The target is the oxidoreductase Tas, of the aldo/keto reductase family: MHWPDRKTNFFGVLGYTHDPDDQAVEIEETLSVLGDLVKAGKIRHFGLSNETPWGTQRFLHLAETLDLPRAVSIQNPYNLLNRTFEVGLAEIAIREQIGLLAYSPLAFGVLAGKYLDGARPADGRLTLFERFQRYNNPQAVTATAKYVALAREHGLDPSQMALAYVTSRPFVTSNIIGATKLDQLKINLESIAVTLSDEVIAGIEAIHTTQPNPAP

The starting design is a 71-residue minibinder: HHSLEIYPEGNYVILVDLDGKYPDVEIKIPNADDDSKIIMVAYLDDEEEGLSMVVVAVRKGDEIKLYIFEN

Folding the sequences together gives this model.
């Protein structure tokens, strides 16, 4: 599933605003259709995508009570600038064993530091420009600079620190990360071997405390 | 130039073209079992060099194996 059909908060918005005119398809109806597809052998499993804590538990509850297929994973954004998954979803992921497939772990390259100092790389400018607006607020810029500085103080590549942090989280199953150049792909893959010291992790948490979720 | 969702699922990785232009691609990870964990799916889409690949990192115990899939 790609996004919930019901109206809920999107990228760049932390708060929930209810729309009383929401005419979304009921989760029970969606799950029933998925159950039919599993029973017909057209799919083996399904995962959730961009779901909320309430929606995730609703799927899990209905699967149990109606004897329908259980979601096996959840694919949501998760990175140093957007840790909103930790609020409500991380506990569900651990307790219900529905692990996070983290996407955008580098916030589309922002956490690599390539946009600091007003730099604007030429690659993918149209797509990156739209996504960059989400990360161009003062709080996100300040937090990014602090994460990059922290990584460099400890001799770490900023991209690898960001990726290793996500990989280290107990509710994360996999990092899903893209690159447009082979050198970047290699850096991303090498992050698997990076282990963050307690001092680096404490530094990450200190930055998060002052700038929590500046780019949700 | 196309939207791609990547779904690691047991010993498979499923590539879904969200634009609907191409059919789903299912990639089977060799020698995967219940003890194997897909810990990263890294993809490259370098339009300038015309190079596309998906690399799946699988951890089993102390060992990490990289499976490279090129188009």

The binder's fourth strand pairs backbone to backbone with the target's strand around N175 and I177, continuing to A179. Its side chains meet a hydrophobic helical surface formed by target L185, L189 and I192. The binder's first strand lies by target Q75, L101 and I176, with the target's R44–H45 loop nearby.

Every structure and binding outcome here is computed, with no measurement behind it. Each variant builds on the current lead, initially the starting design, and all changes are to the binder.

## Variant 1

Problem: How do I38F and A42M affect the bound state?

Solution: Its predicted stability is about the same. Position 38 keeps its backbone hydrogen bond to target S174, while methionine extends position 42's reach from target L189 to I177, L185 and N188. However, the pose shifts and binder D46 and E48 lose their salt bridges to target K181, possibly cancelling the gain.

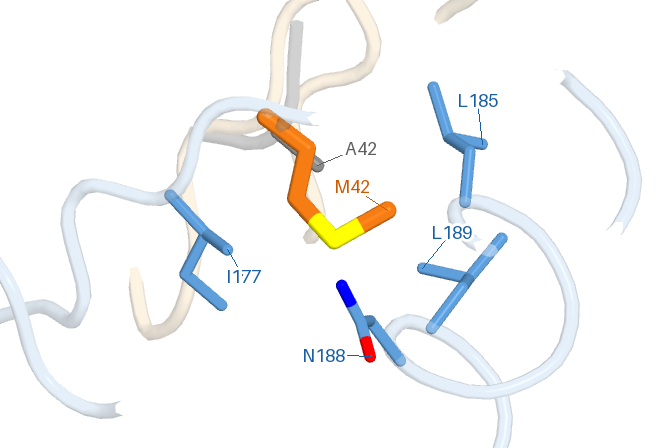
A42M beside target I177, L185, N188 and L189, with the old side chain gray, the new one orange and target residues blue. Throughout, dashed lines are the polar contacts of just the one model drawn; the text counts only contacts that most of the models share.

## Variant 2

Problem: Which binds more strongly, Y12M with E26V or the current lead?

Solution: They look equivalent in the prediction. Binder Y12 rests against target R44 and E26 forms a salt bridge with it. Neither replacement holds a contact, suggesting these interactions are dispensable.

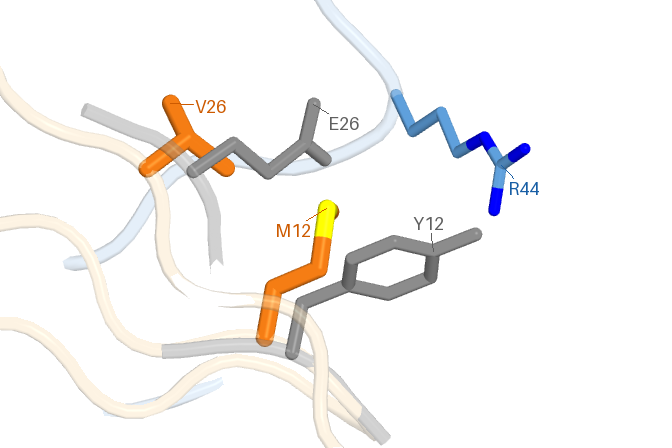
Y12M and E26V near target R44.

## Variant 3

Problem: Do E5F, V41I and I64Y make a better binder?

Solution: No, predicted binding is similar. Phenylalanine turns position 5's glancing contacts into packing on target H2 and Q75. I41 preserves the strand pairing, and Y64 adds a hydrogen bond to target I192's backbone. Extra contacts need not bring an advantage.

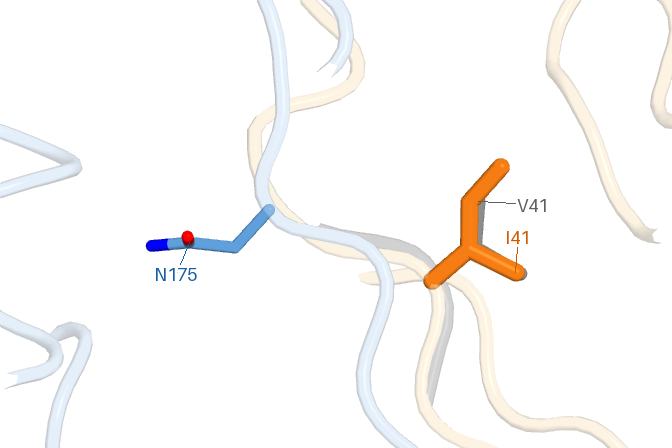
V41I beside target N175.

## Variant 4

Problem: Briefly, what do E9Y and L18I do to binding?

Solution: Little, by prediction. Tyrosine keeps position 9 against target H45 and also reaches V72. Position 18 only grazes target H2 with either side chain.

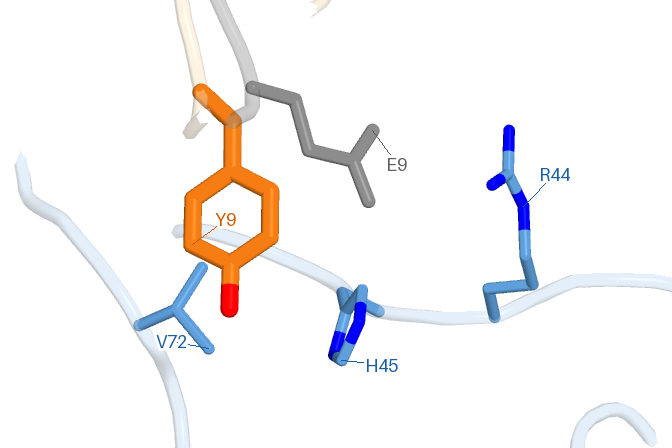
E9Y with target R44, H45 and V72.

## Variant 5

Problem: What's the verdict on K37R and D45Q?

Solution: Favorable: predicted binding is stronger, and this becomes the current lead. Position 37 has no steady contact before or after, and position 45 keeps its backbone pairing with target A179. Binder Y7 gains packing on target Q75, while L44 and D46 lose some. These contacts don't explain the improvement.

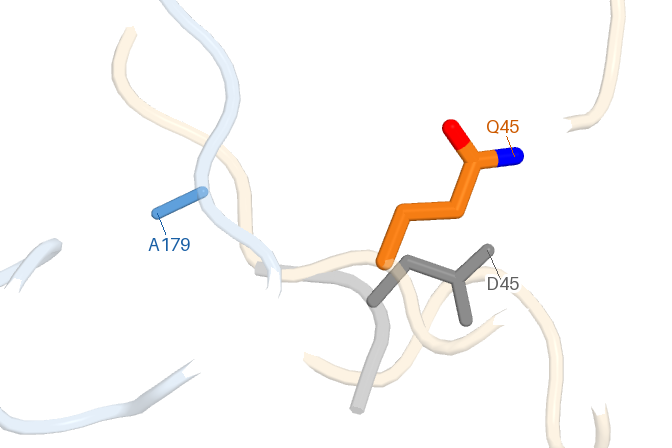
D45Q beside target A179.

## Variant 6

Problem: What is the impact of I27L and E49G on the bound state?

Solution: It is predicted to be stabilised, so both changes carry forward. Neither position contacts the target steadily, so any effect is presumably indirect. Binder E5 gains a hydrogen bond to target S49 and M53 settles against L185, although binder Y7 and P8 lose some packing.

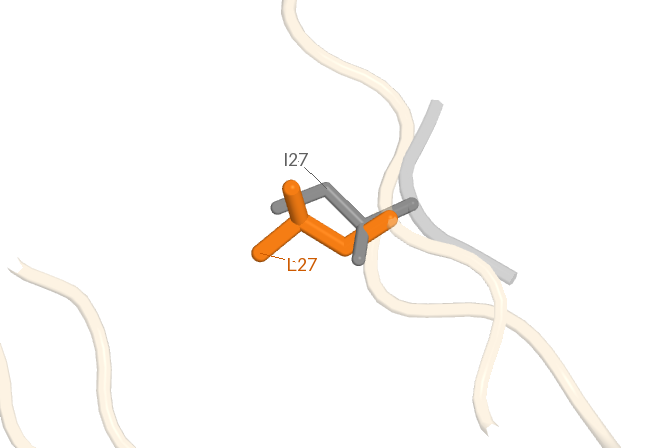
I27L, with no target residue close enough to draw.

## Variant 7

Problem: How does R37L with L44V rank against the current lead?

Solution: They come out about level in predicted binding. Leucine gives up the contact that binder R37 makes with target T173 in this lead. The smaller V44 stays against target T180 and K181 and trades L182 for L185, apparently a tolerable swap.

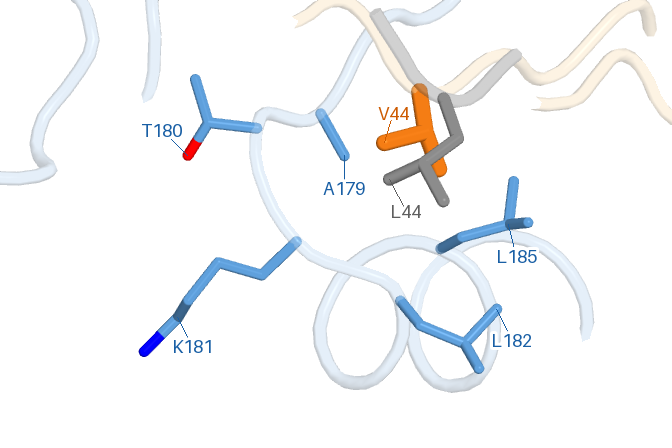
L44V among target T180, K181, L182 and L185.

## Variant 8

Problem: Is the binder better with E5K, I6M and E26R?

Solution: No, the prediction hardly moves. Position 5 swaps its hydrogen bond to target S49 for one to M1's backbone, and M6 adds packing on target L101. Reversing the charge at 26 removes the salt bridge to target R44, but binder E9 forms one instead, perhaps compensating.

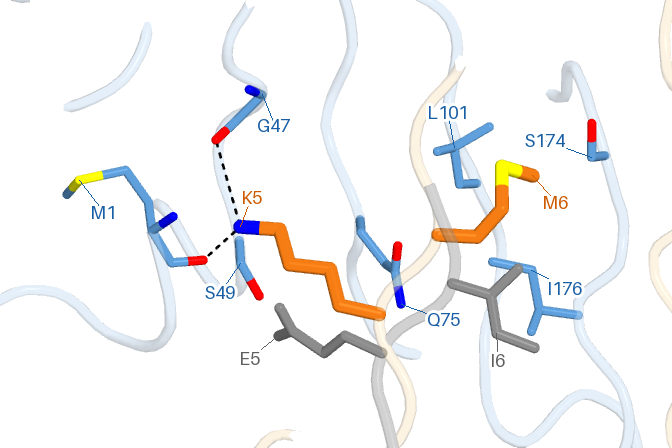
E5K and I6M with target M1, S49, Q75, L101 and I176.

## Variant 9

Problem: In short, how do E5F and Y67H affect binding?

Solution: No real effect is predicted. Phenylalanine cannot make E5's hydrogen bond to target S49 and leans on target Q75 instead. Position 67 has no steady contact either way.

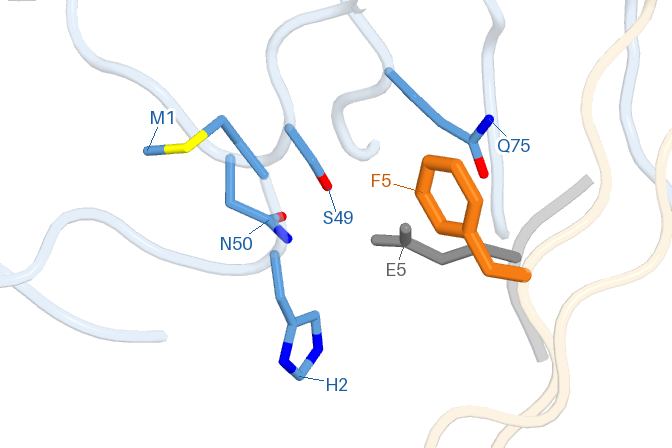
E5F near target H2, S49 and Q75.

## Variant 10

Problem: What's the verdict on Y7F, V41I and L44F?

Solution: Unfavorable: predicted binding is weaker. Position 7 remains marginal, and I41 keeps the strand pairing but loses packing on target I176. F44 meets the same target residues as leucine, while binder M53 loses target L185. The ring may fit awkwardly, though no change is tested alone.

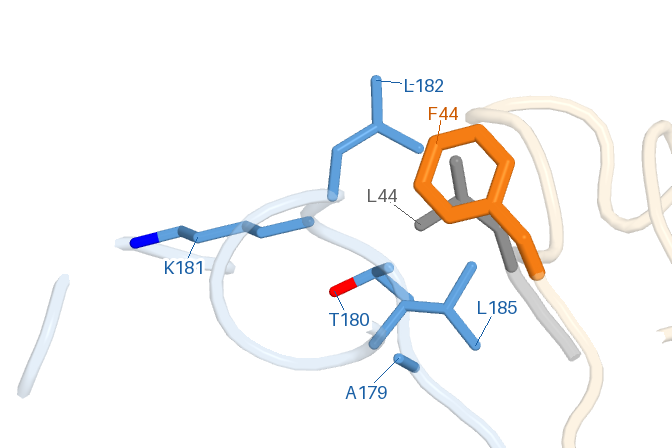
L44F among target T180, K181, L182 and L185.

## Variant 11

Problem: How does the bound state respond to E5V and M53L?

Solution: Its computed stability is essentially unaltered. V5 drops the hydrogen bond to target S49, and L53 only brushes target L182 and L185, where methionine sits snugly. Binder I6 also loses its hold on target Q75 and I176, so none of these contacts seems essential.

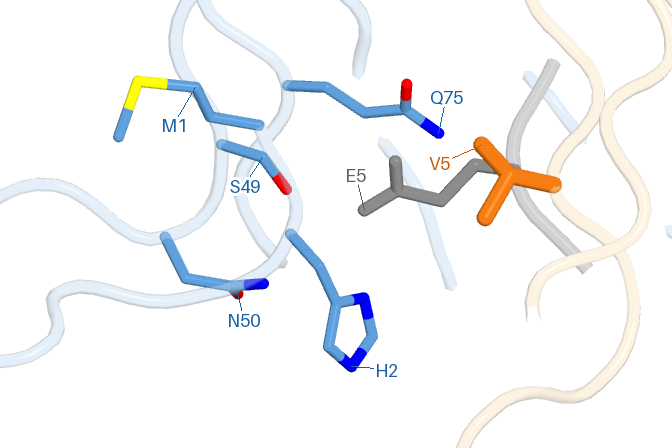
E5V near target H2, S49 and Q75.

## Variant 12

Problem: Which binds more strongly, V41I with I64N or the current lead?

Solution: The variant, by prediction, and it becomes the lead. I41 keeps the strand pairing, and N64 lies against target I192 as isoleucine does. Elsewhere, binder E9 gains a salt bridge to target R44, R37 a hydrogen bond to T173's backbone, and M40 packing on L163, while binder E5 and I6 loosen. V41I also appears in neutral and unfavorable variants, so it cannot simply take the credit.

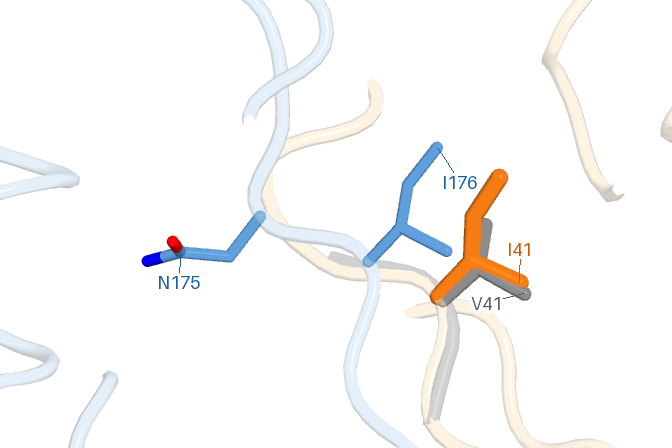
V41I beside target N175 and I176.

## Variant 13

Problem: Do I6P and E9D make a better binder?

Solution: No, a worse one by prediction. Position 6 goes from skimming target Q75 and I176 to resting on L101, which binder P8 leaves. The shorter D9 loses glutamate's contacts with target R44 and H45. Proline restricts the backbone and lacks an amide hydrogen, so it may be disturbing the first strand.

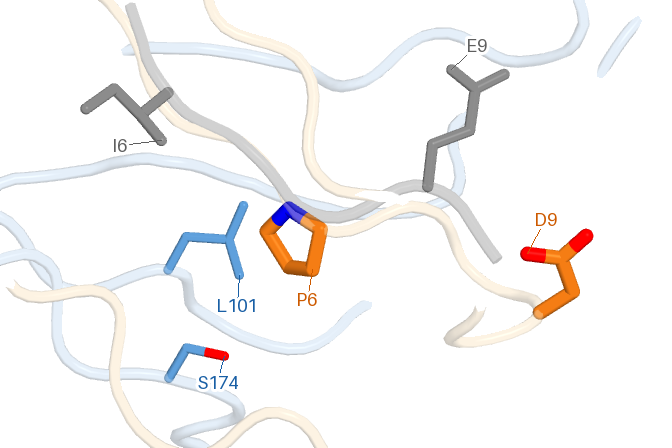
I6P and E9D with target L101 and S174, the old binder overlaid on the new pose.

## Variant 14

Problem: Briefly, what do E9D, A32F and G50N do to binding?

Solution: They improve predicted binding, and all join the lead. D9 gives up the salt bridge to target R44 but, this time, packs against and hydrogen-bonds to H45. Loop positions 32 and 50 make no steady contact before or after, leaving the source of the gain unclear.

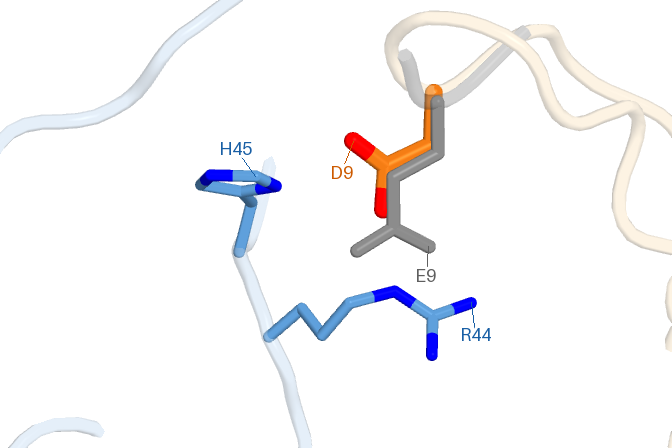
E9D beside target R44 and H45.

## Variant 15

Problem: What's the verdict on E5P and K21D?

Solution: Unfavorable, with weaker binding expected. Position 5 loses only faint contacts with target M1 and Q75, and position 21 has no steady ones to lose. Since position 5 tolerates phenylalanine, lysine and valine, proline's backbone constraint is a plausible cause, although the charge reversal at 21 could matter too.

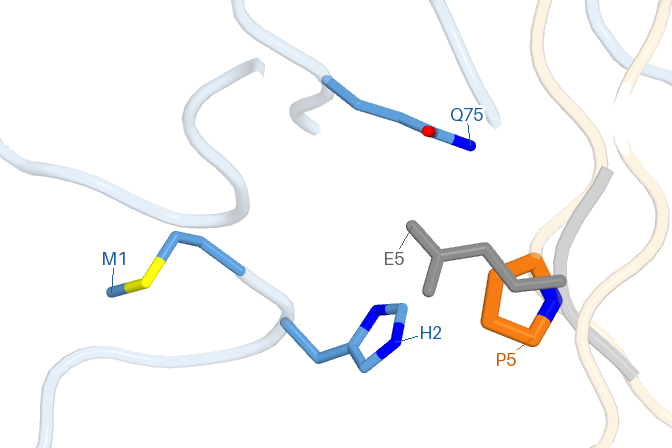
E5P near target M1, H2 and Q75.

## Variant 16

Problem: What do I6P and M53L do to the bound state?

Solution: They are predicted to destabilise it greatly. L53 sits more firmly on target L185 than methionine does here. But P6 again takes target L101 from binder P8, which moves to target H45 and V72, and binder D9 loses its hydrogen bond to H45. M53L is tolerated in variant 11, which points toward the proline.

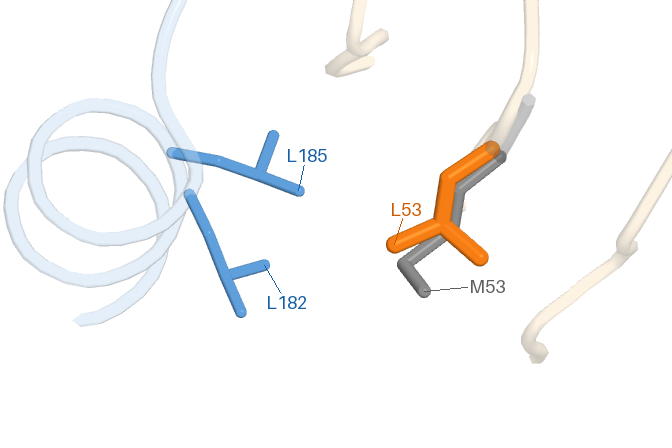
M53L beside target L182 and L185.

## Variant 17

Problem: How does I6P with K65S rank against the current lead?

Solution: The lead is predicted to bind far more strongly. Position 65 has no steady contact with either residue, while P6 once more replaces binder P8 on target L101. The same rearrangement with different partner changes makes I6P the likely cause.

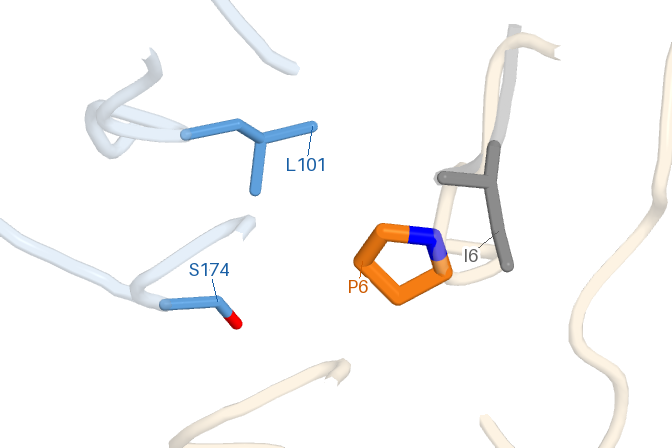
I6P with target L101 and S174, the old binder overlaid on the new pose.

## Variant 18

Problem: Is the binder better with M40F and L44E?

Solution: No, predicted binding is worse. F40 touches the same target residues as methionine, but binder I39 and A57 lose target I192, perhaps crowded away by the rigid ring. E44 loses target T180 and hydrogen-bonds to L182's backbone, bringing a charge beside that hydrophobic residue. Either change could be responsible.

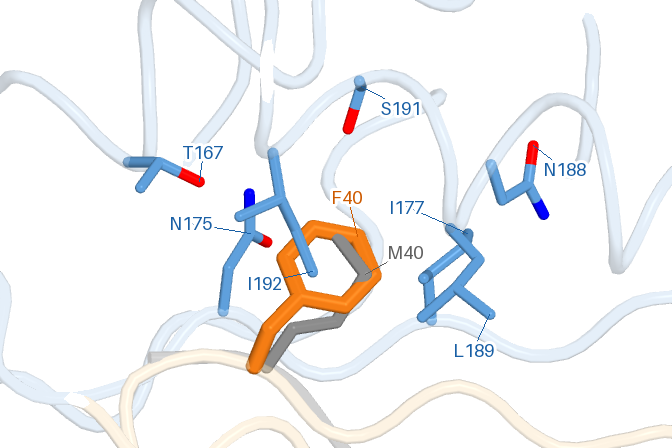
M40F among target N175, I177, N188, L189 and I192.

## The resulting design

The best design is variant 14: HHSLEIYPDGNYVILVDLDGKYPDVELKIPNFDDDSRIIMIAYLQDEEGNLSMVVVAVRKGDENKLYIFEN

It carries E9D, I27L, A32F, K37R, V41I, D45Q, E49G, G50N and I64N. It is predicted to bind far better than the start, with a confidently modelled interface.

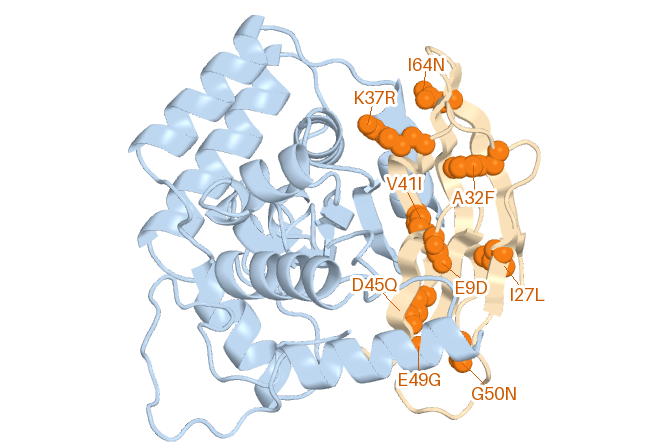
The final complex, with the target pale blue, the binder pale orange and the side chains that differ from the start as orange spheres.

## What this target wants

The predictions favor an intact strand pairing, with binder positions 39, 41, 43 and 45 bonded to the backbone of target N175, I177 and A179. Those bonds survive the side-chain changes tried at 41 and 45.

Beside that strand, the favored designs keep a flexible, hydrophobic methionine at 40, reaching target L163, I177, L189 and I192. Binder A42 and V55 cover target L189, while I39, A57 and N64 meet I192. Position 44, by target T180 to L182, appears to suit an aliphatic leucine or valine. Variants with phenylalanine at 40 or 44, or glutamate at 44, fare worse, though always alongside other changes.

At the edge, the predictions favor binder P8 on target L101 and accommodate a short acidic residue at 9 against target H45. Individual salt bridges to target R44 look optional. Above all, they argue against a new proline in the first strand, clearly at 6 and more tentatively at 5.